The starting design is an 80-residue minibinder that lays one of its strands along an exposed strand of its target, a DUF3168 domain-containing protein. All structures and binding effects described here come from computation, not measurement.

Target sequence: MAELIVPKPSVALAVQALIAGLPQTGLTGVFVSSKKPGTATGHRILPGKFIRVTRLNPGGMLNRVTDQAHLLFECWDDSGEGEKLANAARGVLRAASGQTIAGGFVRCAGDDNGPVEFPDPDVPSHDRYQFTVDLLISTN

Starting design: SEAEEADNERFLELFPELNRELVAELARRGRPGTLTFRVPFPRESDSDDEDVAAFPKGNVTVIMIRKGGEVTATATLSPQ

Structure prediction before any mutation:
Amino acid sequence: MAELIVPKPSVALAVQALIAGLPQTGLTGVFVSSKKPGTATGHRILPGKFIRVTRLNPGGMLNRVTDQAHLLFECWDDSGEGEKLANAARGVLRAASGQTIAGGFVRCAGDDNGPVEFPDPDVPSHDRYQFTVDLLISTN
Amino acid sequence: SEAEEADNERFLELFPELNRELVAELARRGRPGTLTFRVPFPRESDSDDEDVAAFPKGNVTVIMIRKGGEVTATATLSPQ
């Protein structure tokens, strides 16, 4: 009997790729999430480095087993290392091509834009850099 | 929506709480391994996507995922 094939969550995959890969670039202590810390209850102590991963394209399935995910990465840094953080994250995601992460095989880490500095008025203590990556993800 | 934003805040507030408990228990065990806590979450997610947060520090990586009515937090202590 063939097993039911279900696409892997692209955001969770990207978060796990970053958590595994960023320390190898020399950047430790980076909080990575689908959600932005400190957004609703006023000022909490924010992580010095954090990244939000957001999926830009609802749907985007190429077929039953392959997902084409357009992902936005927003990188905040409070120590003048925002561009370094964004470039490291971009490098980690480009290197994900050919790897299986969180049960999903990354066939391609394609065209990207950025990183570009976009200051966040809600987080004046940090610089923000952002970039996008296209991932083709299959279940194998 | 306002309910979705409140859920996001609650999700993120759970991370430091669960991280602290998981790290303390891993320290008590004193060897490499993985530990998982599961906590009820009063409201199911309206999205097909999972909410996820992760933080590596030292030899410990904590990953927290909200899916359905539950938050699962997994901490892994790596060797050396």

In the binder's second strand, V52 and A54 form backbone hydrogen bonds with target S34 and V32. On one side of this pairing, binder V52, A54 and P56 meet the target helix bearing A12, V15 and I19, supported by T61 and I63 from the third strand. On the other, binder A53, F55 and the first helix gather around target F31. That binder helix also rests against target K35, which forms a salt bridge with binder D51.

Each variant is made from the parent, the best design so far, and its replacements are carried forward only if it is superior.

## Variant 1: positions 12 and 28

L12->F with R28->K is far inferior by the score. In the parent's first helix, L12 lies against target F31 and K35, while R28 has no lasting target contact. The variant cannot be placed reliably on the target, so its contacts are unknown. A bulkier phenylalanine may crowd the site, but the two replacements cannot be separated.

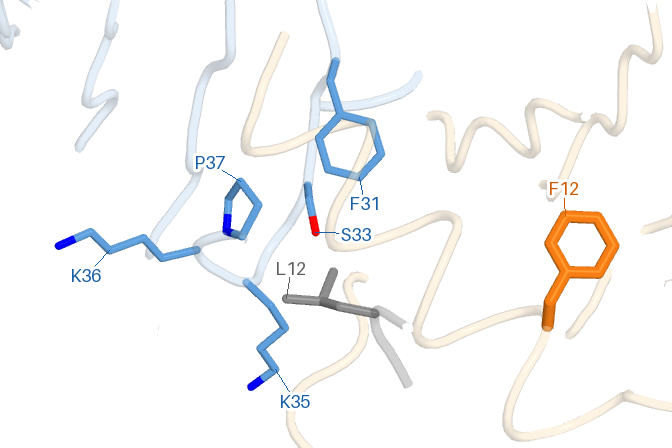
L12->F overlaid on the parent's pose near target F31, K35 and P37, with the old side chain gray, the new one orange and target residues blue. Throughout, dashed lines are the polar contacts of just the one model drawn; the text goes by what most predictions agree on, which may be fewer bonds.

## Variant 2: position 8

N8->M alone gives a far inferior score. Binder N8 sits in the first helix against target K35, and with methionine no dependable binding arrangement emerges. A small polar amide plausibly suits the charged lysine better than a long hydrophobic chain does.

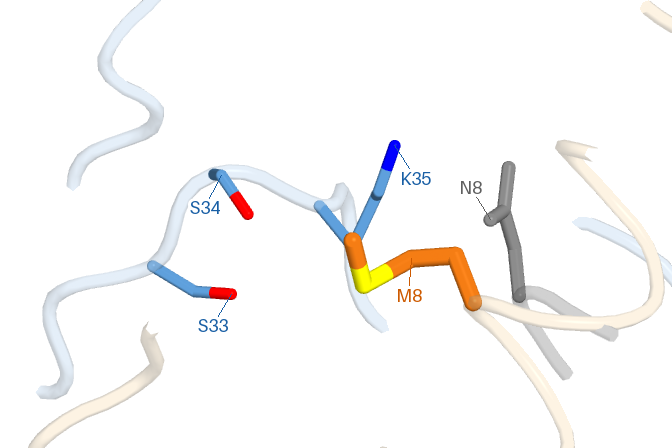
N8->M on the parent's pose, beside target S33, S34 and K35.

## Variant 3: positions 11 and 16

By the score, F11->E with P16->Y is much inferior. Both lie in the first helix, where the parent's F11 touches target K35 and P16 has no steady partner. Glutamate could in principle pair with that lysine, but the modelled complex is too uncertain to show this, and either replacement could be responsible.

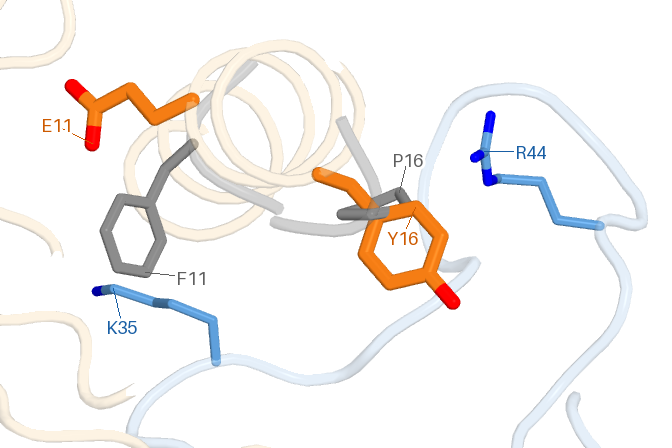
F11->E and P16->Y on the parent's pose, with target K35 and R44.

## Variant 4: positions 12 and 52

Combining L12->E and V52->E leaves the design far inferior by the score. The parent's L12 meets target F31 and K35, and its V52 nestles against target V11, A12 and V15. Burying carboxylates against such nonpolar surfaces costs them their water, which may explain why this variant finds no clear placement.

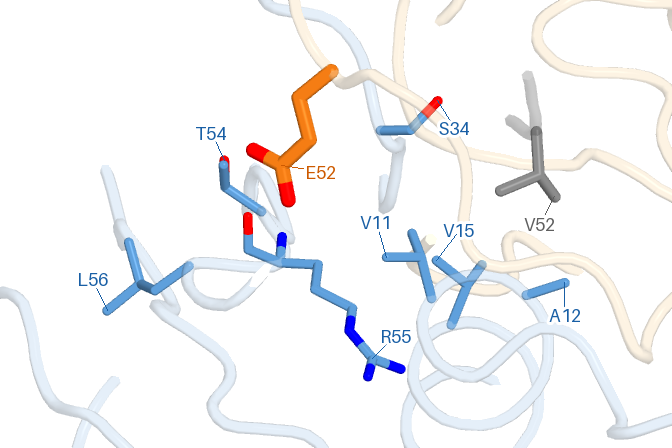
V52->E on the parent's pose, near target V11, A12, V15 and S34.

## Variant 5: positions 53 and 55

A53->S together with F55->I is far inferior by the score. Both original strand residues touch target F31, and F55 also covers target G29 and V30. Added polarity, the loss of a flat ring, or both could upset this patch, though there is no trustworthy complex to inspect.

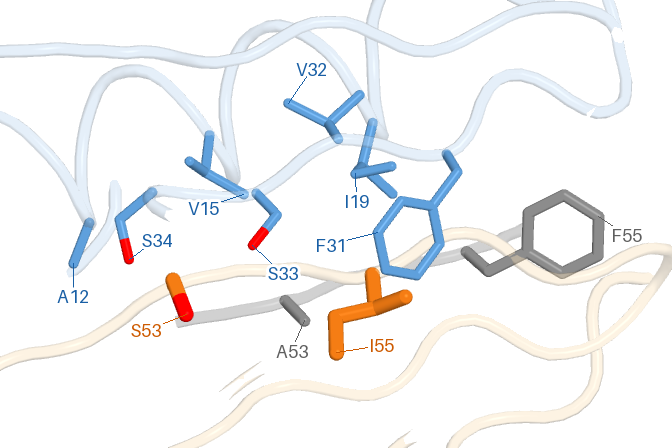
A53->S and F55->I on the parent's pose, with target I19, F31, V32 and S33.

## Variant 6: positions 9 and 11

The score rates E9->H with F11->Y as greatly inferior. In the parent's helix, E9 hydrogen-bonds to the backbone of target A40, and F11 leans on target K35. Histidine may not reproduce that bond, or tyrosine's hydroxyl may fit poorly. With the variant's position unresolved, the contacts cannot decide.

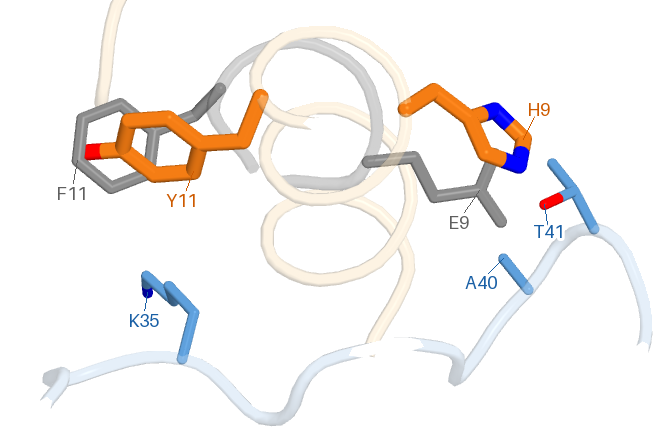
E9->H and F11->Y on the parent's pose, near target K35, A40 and T41.

## Variant 7: positions 8 and 55

N8->H plus F55->L is far inferior by the score. The binder gives up both the amide beside target K35 and the ring over target G29, V30 and F31, and no longer docks convincingly. Either loss might suffice.

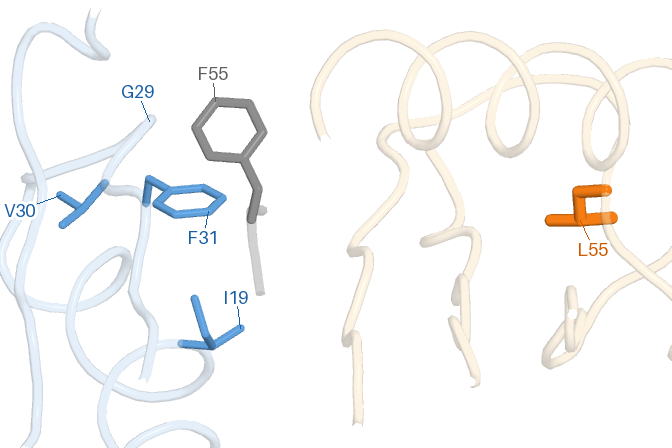
F55->L on the parent's pose, beside target I19, G29, V30 and F31.

## Variant 8: position 15

F15->G is inferior by the score, though less severely than the preceding variants. Binder F15 reaches from the first helix to target F31, and without it the placement becomes uncertain. Glycine removes the aromatic contact and tends to loosen helices, so both effects may contribute.

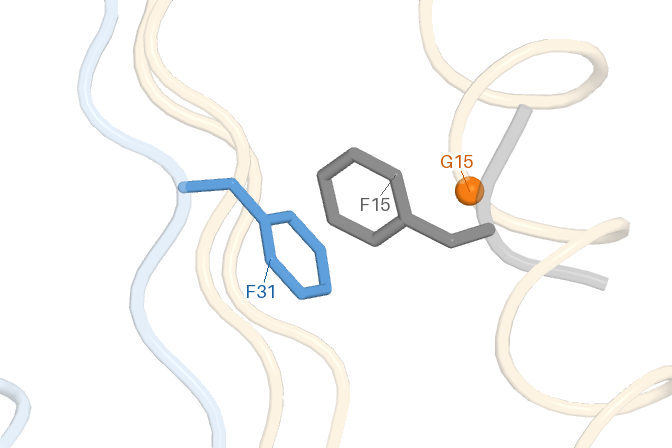
F15->G beside target F31.

## Variant 9: positions 37 and 55

With F37->R and F55->M, the design is far inferior by the score. Binder F37, in the first strand, has no steady target contact, so arginine there might disturb the binder's own fold. Methionine removes the ring lying against target G29 to F31. No reliable complex is available to distinguish these explanations.

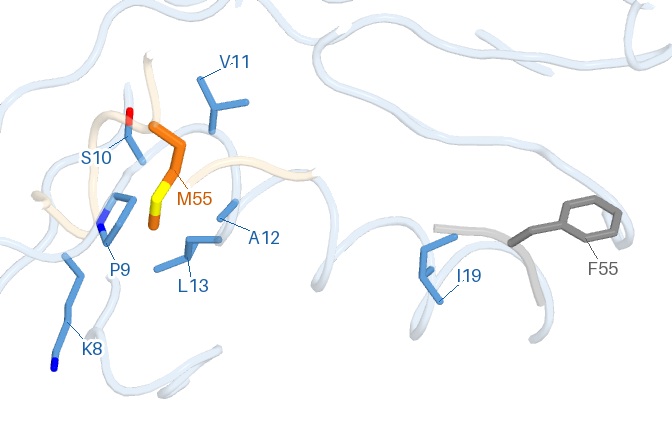
F55->M on the parent's pose, with target P9, V11, A12 and I19.

## Variant 10: position 53

On its own, A53->S is far inferior by the score. The parent's alanine methyl rests on target F31, and adding a hydroxyl leaves no well-defined complex, perhaps because the polar group lacks a partner there. This replacement could account for variant 5, which therefore says little about isoleucine at position 55.

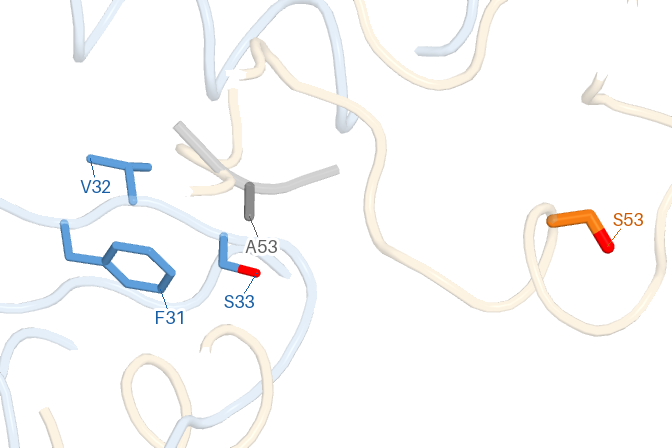
A53->S on the parent's pose, next to target F31, V32 and S33.

## Variant 11: position 52

V52->A proves far inferior by the score. Alanine could still offer backbone hydrogen bonds to target S33 and S34, yet the binder has no settled placement. Valine's branched side chain probably matters because it fills the space against target V11, A12 and V15 and favors a strand conformation. The starting design remains the parent.

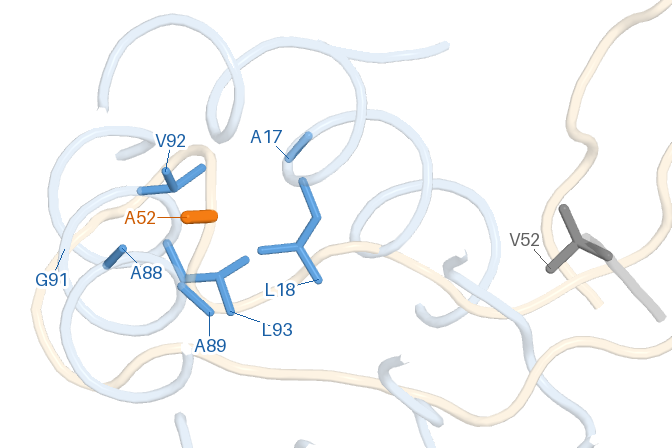
V52->A on the parent's pose, with target A17, L18, A88 and V92.

## Variant 12: position 56

P56->N proves far superior by the score and is carried forward. In the second strand, proline touches target I19. Asparagine keeps that contact, reaches target P23 and forms a backbone-to-backbone hydrogen bond with target G29, although binder F11 loses contact with target K35.

Proline has no backbone NH to donate, so replacing it likely lets the strand pairing extend. The benefit may owe as much to removing proline as to adding asparagine.

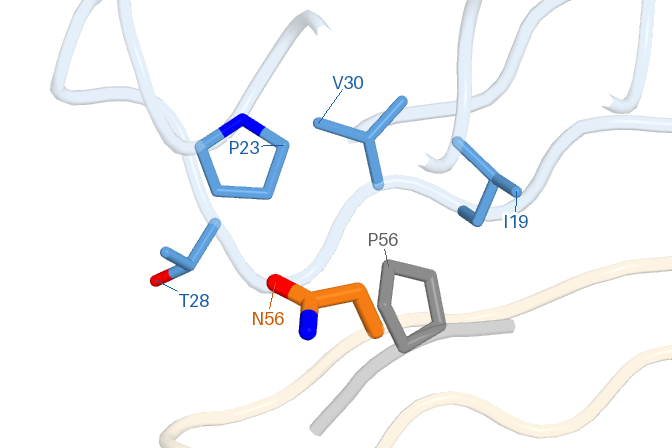
P56->N among target I19, P23, T28 and V30.

## Variant 13: position 62

Against the new parent, V62->T is far inferior by the score. Binder V62 lies in the third strand without a steady target contact, so contacts do not explain why the variant cannot be docked reliably. A polar group might unsettle the binder's own packing.

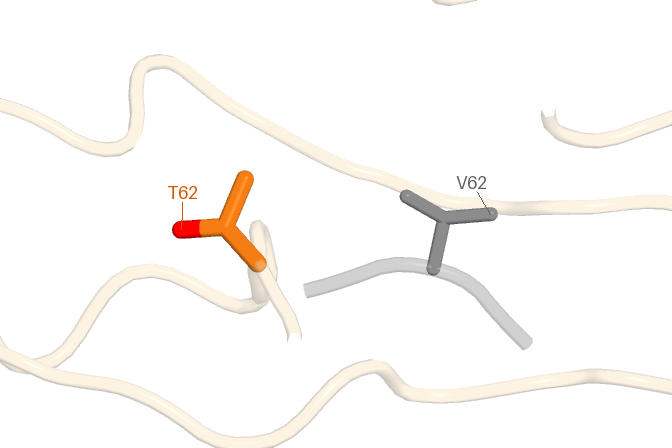
V62->T on the parent's pose, with no target residue near enough to draw.

## Variant 14: position 53

A53->M is inferior by the score and is not kept. Methionine retains the contact with target F31 and adds target S33, while binder L12 loses touch with F31. An added contact is thus no guarantee of improvement. Together with the serine result, this suggests a site suited to something both small and nonpolar.

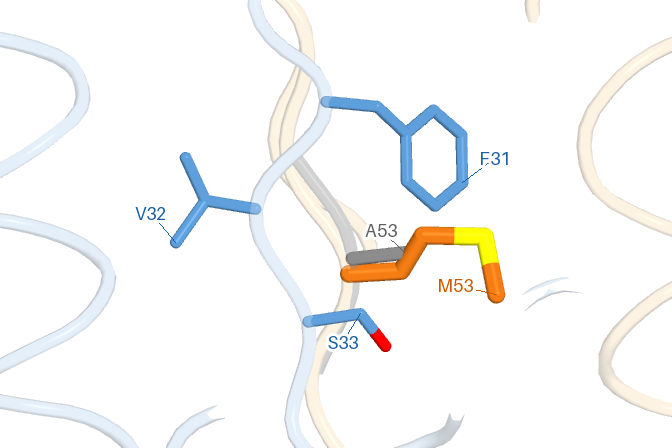
A53->M beside target F31, V32 and S33.

## Variant 15: positions 16 and 55

P16->E with F55->Y is superior by the score, and this variant becomes the parent. Where proline has no steady partner, E16 forms a salt bridge from the first helix to target R44. Y55 covers target G29, V30 and F31 just as phenylalanine does.

Elsewhere, binder N8 gains a hydrogen bond to target K35, binder F11 returns to that lysine, and binder N56 hydrogen-bonds to target T28. Binder L12 loses its contact with target F31. The charge pair and a more regular helix without proline are plausible reasons for the gain, but this variant alone cannot assign credit.

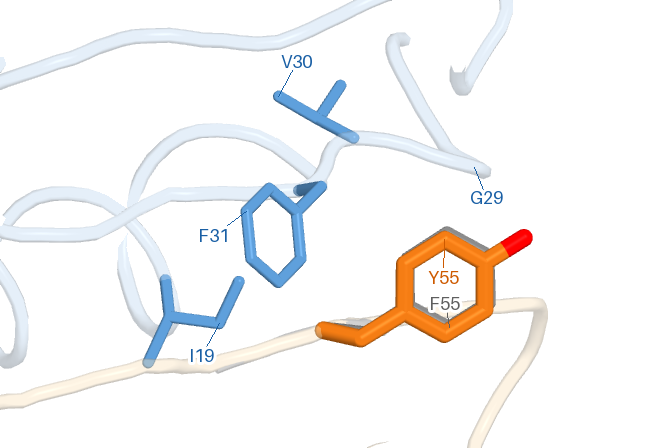
F55->Y with target I19, G29, V30 and F31.

## Variant 16: position 55

Y55->F is about level with the parent by the score, so tyrosine stays. Either ring lies over target G29, V30 and F31, and binder E50 losing contact with target P9 has no evident cost. Since E16 is still present, the hydroxyl appears dispensable, and P16->E probably supplies the gain in variant 15.

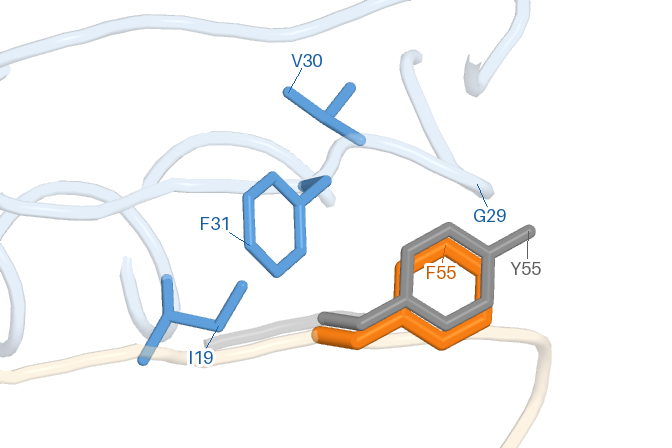
Y55->F with target I19, G29, V30 and F31.

## What the target wants from a binder

The best design is variant 15, which carries P56->N, P16->E and F55->Y and is far superior to the start by the score. Its interface is predicted with confidence.

Final design: SEAEEADNERFLELFEELNRELVAELARRGRPGTLTFRVPFPRESDSDDEDVAAYNKGNVTVIMIRKGGEVTATATLSPQ

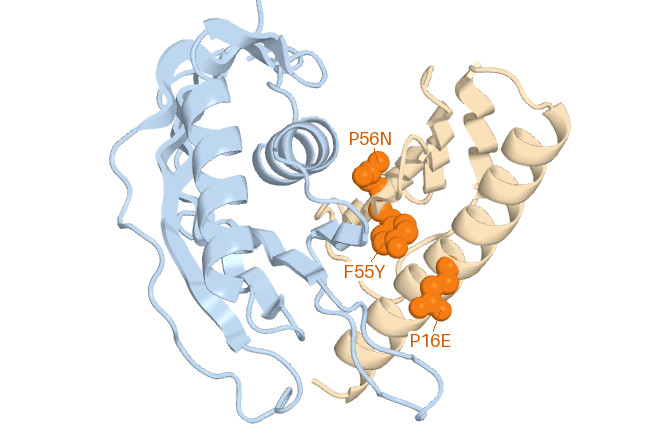
The whole final complex, with the target pale blue, the binder pale orange and the side chains changed by P16->E, F55->Y and P56->N as orange spheres.

The predictions favor a binder strand, spanning positions 52 to 56, whose backbone pairs with the target from S34 to G29. Along it they prefer valine at 52 against the target helix, a small nonpolar alanine at 53 against target F31, and a residue with a free backbone NH, here asparagine, at 56. Phenylalanine and tyrosine serve about equally at 55. Nonaromatic residues there appear only alongside other replacements, so the need for a ring is unproven. Binder A54, T61 and I63 cover target I19, and binder D51 pairs with target K35, though none of these is varied.

In the binder's first helix, the predictions favor asparagine at 8 beside target K35, phenylalanine at 15 against target F31 and, by inference, glutamate at 16 facing target R44. F11 and L12 are reasonable to retain, with evidence only from paired replacements.

The predictions argue against proline where the strand must hydrogen-bond, against trimming binder V52 or F15, and against added polarity or bulk at 53. They also favor keeping position 62 nonpolar, even though it has no steady contact with the target.